# Tuning a nanobody against zebrafish Lrrc39

The target is leucine-rich repeat-containing protein 39 (Lrrc39) from Danio rerio.

Target sequence: MTGVTVCCGTVNSIKALWETRIKKTKDDLKKEKEQKDRRAVGRLTGAWEDRIILAKLKEKIVTEEGRVILRIEKEEWKTLPPALVQLSQIQEWQLHRIGLQRIPRFISSFQSLIVLDLSRNSVTEIPKEIGKLTRLRELLLSYNRVSYVPEELGCCENLEKLELAMNRDLDELPTQLSNLKKLSHLDLSMNQFTTIPDCVVNLPSLEWLDMGSNILETLPDNIHRMEKLHTLWLPRNELEYLPDNISRMKSLDTLVLSKNKLRDIPPLMEGMSNLRFVNFRDNPLTYDVTLPDLNEDVEEEENDREMFGREFMNFYIQEARKRGSQNFTSVLNVMLEGVSETA

Starting nanobody, numbered sequentially along the chain: EVQVVESGGGLVQPGGSLRLSCAASGFTFSRYSYAMAWYRQAPGNQHERVAIITSGGSTNYPDSVKGRFTISRDNAKNTGYLQMNSLKSEDTAVYYCAARFWGEGYRPEYDYWGQGTQVTVSS

A model of the two together, with the target as the first chain:
């Protein structure tokens, strides 16, 4: 209701003043009633919509092996409604192909979350509130539009698996990612990384790394700090050489380097006793090396043996030594004969 | 069809500077994730990548040119640039502009190359 409506210093007909005040009061009361009615309808409509949405969400909850899972697949949910917070006991989100555009900031209310699987959506941003999810073990965001990873992800101390494959504009990570002491599985394939970030090299528990289909030209010289890494996928990059320290990766079992620009293989890799699977296919190695013919009973294995496996790797290294020794001898002979201009 | 065309090459004295341009056509930068790179090839050598700029704006350079070369782009003009300072005789090469595209939900498989522009650094 209005307060004082009378202007100071103006006094005239009491009747006219009274009539003006009555009209203004009526207009004000009408406006208040109309506004009140609109607010009431808005509240009822909102509560009704929340109940309908919550009922739909409850139908998507399943329990498997003692876990409460929200599972939505191939149904359009560009945003998640705030009513979802009423189900904050959910332990896994499995939301695939729903067109989700944002991880809601109210994600912080889901303190029981262990798995957040938002693969194959349209998520552009990981909110800083992700750092409140201290029980989170798996964050799966492959096939999204994430271009930036917040430093607060480093607060997810129990994170064991992070997948960010095919986030086509992703090219860097925050230094705080190295705080993830339990992270054992990291998929950064199909992005735009030009180097392996230092924070990745400094992950103390990393066992599995995929950086295939990026734009890597070199690997860091300190790659051997990755002491627990047993699987390294690097196909379809632009690597021209490997650092000598790769031979110090004691746990490395599987190394995929196909479709790079490698010219040579570091000789010390011959001593990598745990390396079981190594793939050099489609690299412009300096020497053209053909394995000895062991073509007994296996027809397709000749193609499978080319530039693949420890046998190929070790044979290549040995041939490179032989040809290097022959070249030195040839140069020495030319120098002793005094013919220095012709090669 | 995507096309890239280099320009700005030429003869320059050691210690000099050149700015190369890479004009792109046949696509709209805002519709695709892409990286733009400069390569060079001297006679008898393989292509060497001397600069790359990602769709996010991150850049990378090999040690041979780091601190001397700067890649940039102007998305409004569909044009990339390579500023080359403190040029040395070993920088003499044909310089190529290349673009790589990442399609939505698919593996990147494309490089588009220009015809090259000659850069000669000599006294």

All structures and outcomes here are computed predictions, so experiments might show something different.

## Step 1

Q: What does N60K+F101Y, in the binder's CDR2 and CDR3 loops, do to the starting design?

A: The pair is predicted to be harmful, so the starting design remains the current lead. Binder Asn60 rests against target Thr194, while binder Phe101 has no lasting contact. The mutant cannot be placed reliably on the target, leaving the cause unclear.

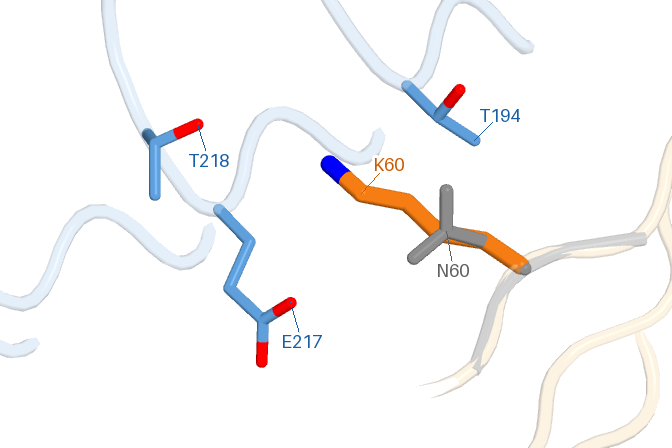
N60K near target Thr194, Glu217 and Thr218, with the old binder overlaid on the new pose (old side chain gray, new orange, target blue). Throughout, dashed lines are the polar contacts of just the one model drawn; the discussion ignores those that don't recur across predictions.

## Step 2

Q: How does F101Y+P108Y, both in CDR3, fare?

A: Predicted affinity is about the same, and neither mutation is kept. Neither position touches the target consistently before or after, so the tyrosines appear to find no partner.

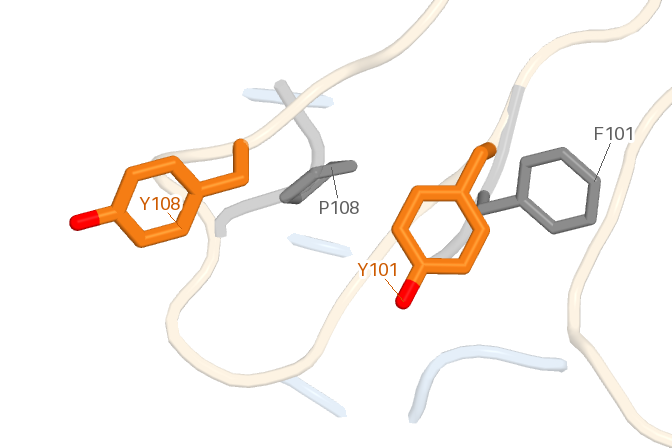
P108Y and F101Y, with no target residue close enough to draw.

## Step 3

Q: What about S58T+F101Y, which adds a methyl group in CDR2?

A: It is predicted to be harmless, with no gain, and is not kept. Like serine, binder Thr58 lies against target Asp171 and hydrogen-bonds to it, so the shared hydroxyl probably does the same job. Contact shifts elsewhere bring no net benefit.

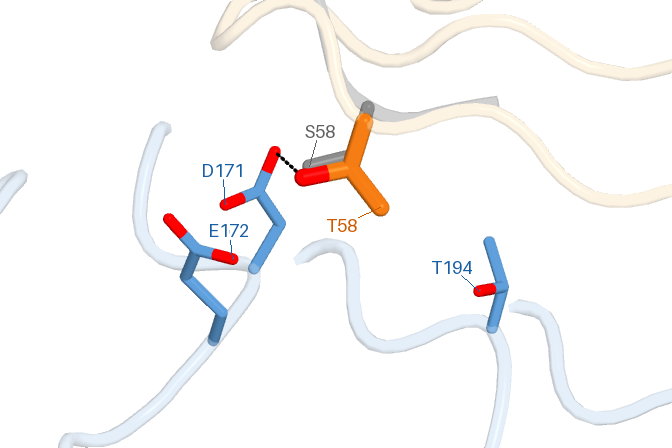
S58T with target Asp171, Glu172 and Thr194.

## Step 4

Q: What follows from S30D+F101Y, which puts a negative charge in CDR1?

A: Predicted affinity holds steady, and the current lead stays. Neither site engages the target in either design, which may explain the indifference.

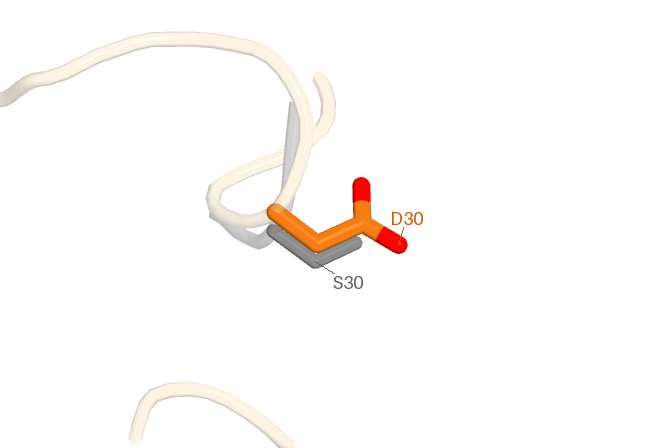
S30D, with no target residue near enough to show.

## Step 5

Q: What does G56S+F101Y do, giving a CDR2 glycine a side chain?

A: Predicted affinity increases slightly, and this becomes the current lead. Binder Gly56 only grazes target Asp171, whereas Ser56 hydrogen-bonds to it. Binder Ile52 also gains contact with target Thr194. Since binder Tyr101 has no steady partner, the serine is the likelier contributor, though it is not tested alone.

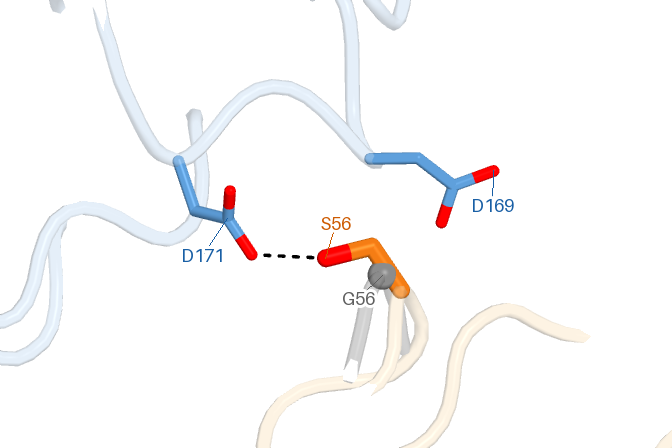
G56S with target Asp169 and Asp171.

## Step 6

Q: How does S56G+Y101P compare with this lead?

A: It is expected to be a weaker binder and is dropped. Glycine lacks the hydroxyl that bonds to target Asp171, and no reliable pose emerges. The starting binder docks with Gly56, however, so proline may add trouble by constraining CDR3.

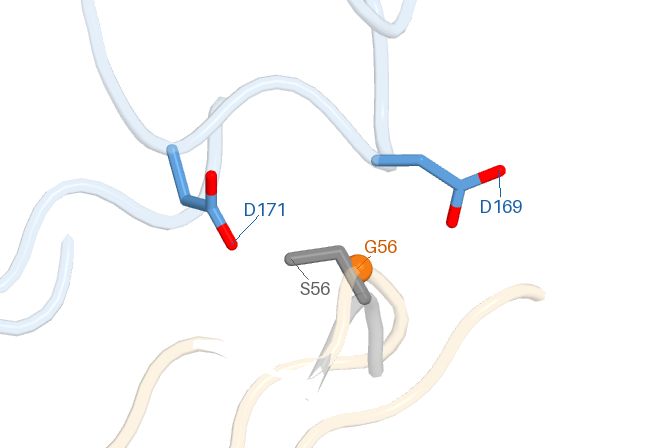
S56G with target Asp169 and Asp171.

## Step 7

Q: And S56G+Y101T?

A: Predicted affinity decreases, so the current lead stands. The same hydroxyl is lost, and the pose is again uncertain. An aromatic residue at binder position 101 may support the loop's shape, but neither this step nor the previous one isolates that effect.

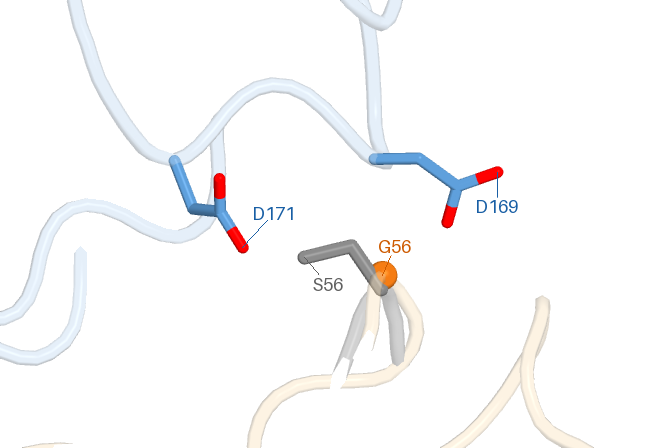
S56G beside target Asp169 and Asp171.

## Step 8

Q: What is the effect of R31S+Y32G+S56R, spanning CDR1 and CDR2?

A: Predicted affinity increases greatly, and all three mutations enter the current lead. Where binder Ser56 hydrogen-bonds to target Asp171, Arg56 forms salt bridges with target Asp171 and Glu172. It also lies along target Ser147, Asp169 and Asp171, and bonds to the Ser147 backbone. Binder Ile52 loses its contact with target Thr194.

A long, positive side chain plausibly suits this acidic patch. Binder positions 31 and 32 make no steady contact before or after, but could act through loop shape, so the credit belongs to the set.

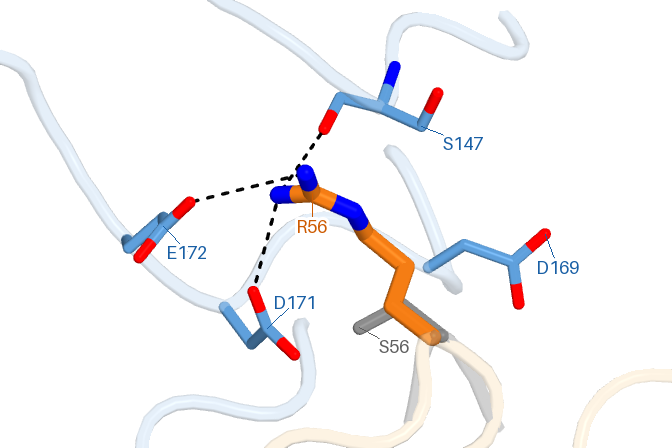
S56R with target Ser147, Asp169, Asp171 and Glu172.

## Step 9

Q: What comes of S58N+R107W, in CDR2 and CDR3?

A: The pair is predicted to be harmless but no better, and is set aside. Binder Asn58 preserves the hydrogen bond to target Asp171. Binder Trp107 removes a positive charge near target Arg236 and settles against target Met190 and Ser213. Losses may offset this: binder Tyr106 leaves target Met190, and binder Trp102 leaves target Ile215.

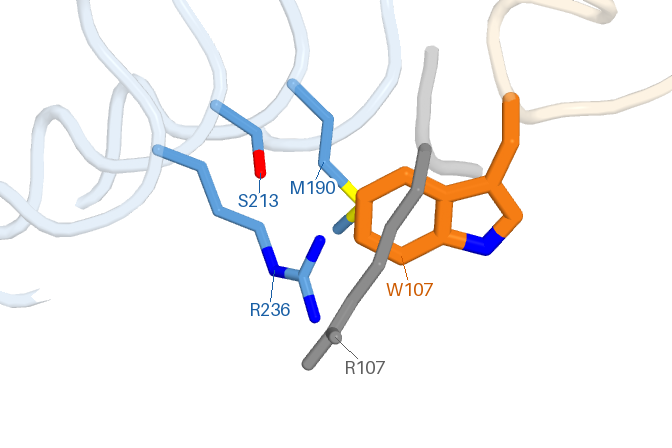
R107W with target Met190, Ser213 and Arg236.

## Step 10

Q: How does R107Y fare alone?

A: Predicted affinity barely moves, and the current lead stays. The like-charge pairing with target Arg236 disappears, but binder Tyr107 merely brushes target Lys26, and binder Tyr106 again loses target Met190. Removing that repulsion seems to buy little, even with new contacts elsewhere.

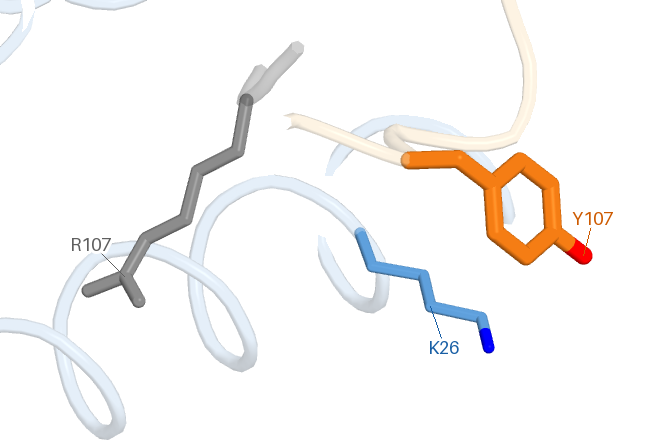
R107Y near target Lys26, with the old binder overlaid on the new pose.

## Step 11

Q: What does the framework mutation P62K do?

A: It is predicted to be helpful and joins the current lead. Binder Pro62 has no steady partner, whereas Lys62 forms salt bridges with target Glu217 and Glu240, so matching charges is the likely reason. Elsewhere, binder Arg56 gains packing and a hydrogen bond with target Tyr148, and binder Tyr106 meets target Arg236.

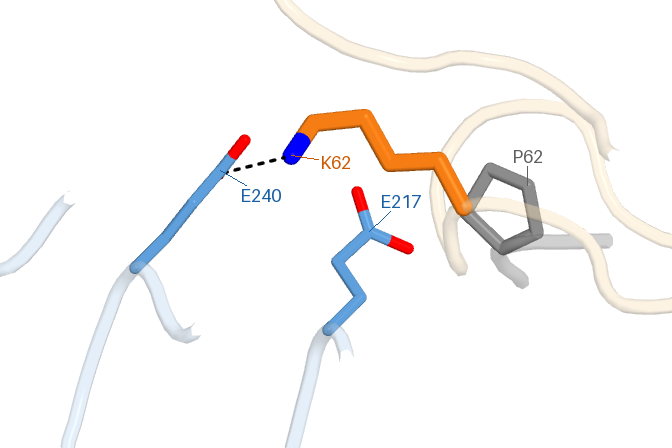
P62K with target Glu217 and Glu240.

## Step 12

Q: What happens with R56I+N60L, which makes CDR2 more hydrophobic?

A: This is expected to be a far weaker binder and is discarded. In the current lead, binder Arg56 touches target Ser147, Tyr148 and Asp169, and binder Asn60 touches target Thr194. The mutant has no dependable pose. Nonpolar side chains probably suit this polar surface poorly, though the two effects cannot be separated.

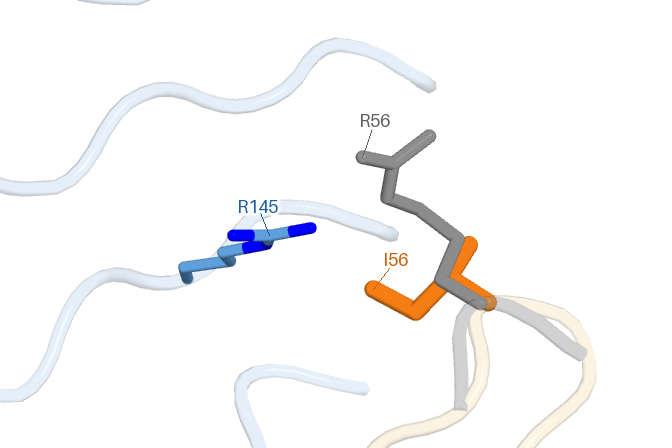
R56I near target Arg145, with the old binder overlaid on the new pose.

## Step 13

Q: What does R107W do by itself?

A: Predicted affinity is essentially unchanged, so it is not kept. Binder Arg107 now has no steady contact, while Trp107 leans on target Arg236. This looks like a trade: the binder gains contacts near the target's N-terminus, but its Tyr106 loses target Arg236 and its Arg56 loses target Tyr148.

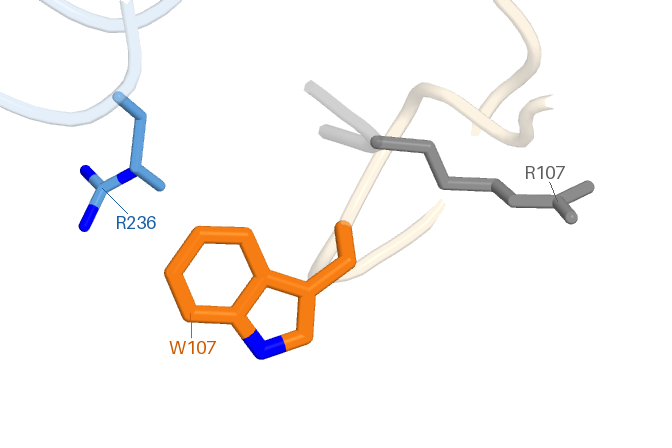
R107W near target Arg236, with the old binder overlaid on the new pose.

## Step 14

Q: How does G105Y, in CDR3, fare?

A: It is predicted to be harmless, without benefit, and is left out. Like glycine, binder Tyr105 only skims target Met166, so the ring appears to add little. Contacts elsewhere are both gained and lost.

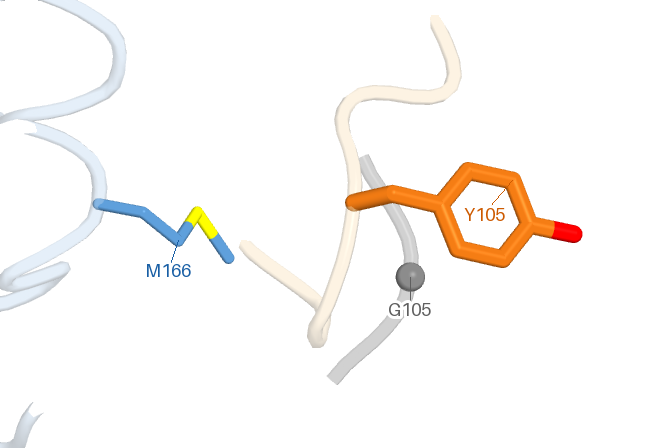
G105Y with target Met166.

## What this target wants

The best design comes from step 11 and carries R31S+Y32G+G56R+P62K+F101Y. It is expected to be a far stronger binder than the start.

Final sequence: EVQVVESGGGLVQPGGSLRLSCAASGFTFSSGSYAMAWYRQAPGNQHERVAIITSRGSTNYKDSVKGRFTISRDNAKNTGYLQMNSLKSEDTAVYYCAARYWGEGYRPEYDYWGQGTQVTVSS

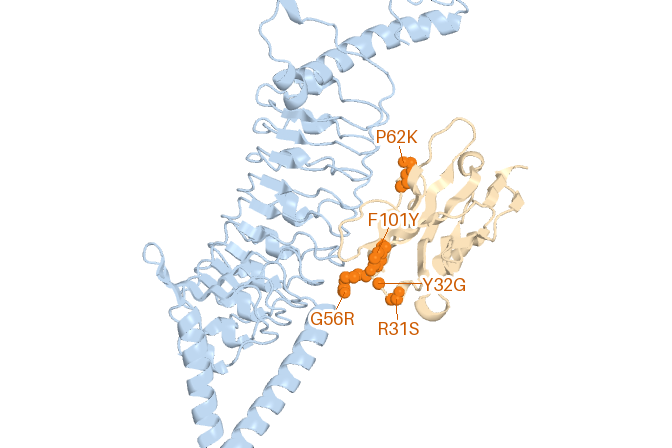
The final complex, with the target pale blue, the binder pale orange and side chains that differ from the start as orange spheres.

The predictions favor a polar CDR2 facing target Asp169, Asp171 and Gln192, with hydrogen-bonding groups at binder positions 54, 55 and 58, supported by Ser33 in CDR1. They also favor long, positive side chains near acidic patches: binder Arg56 beside target Tyr148 and Asp169, although its initial salt bridges do not persist, and binder Lys62 at target Glu217 and Glu240.

Aromatic and nonpolar groups supply much of the modelled packing. Binder Trp102 and Ile52 meet target Ile215, and binder Tyr106 covers target Met190, Ser213 and Arg236. Binder Tyr39, Arg49 and Tyr110 give target Glu238 polar partners.

The predictions disfavor the combinations that make binder positions 56 and 60 hydrophobic, put lysine at 60, or pair Gly56 with a nonaromatic residue at 101. Extra aromatic rings at 105, 107 or 108 bring no predicted gain.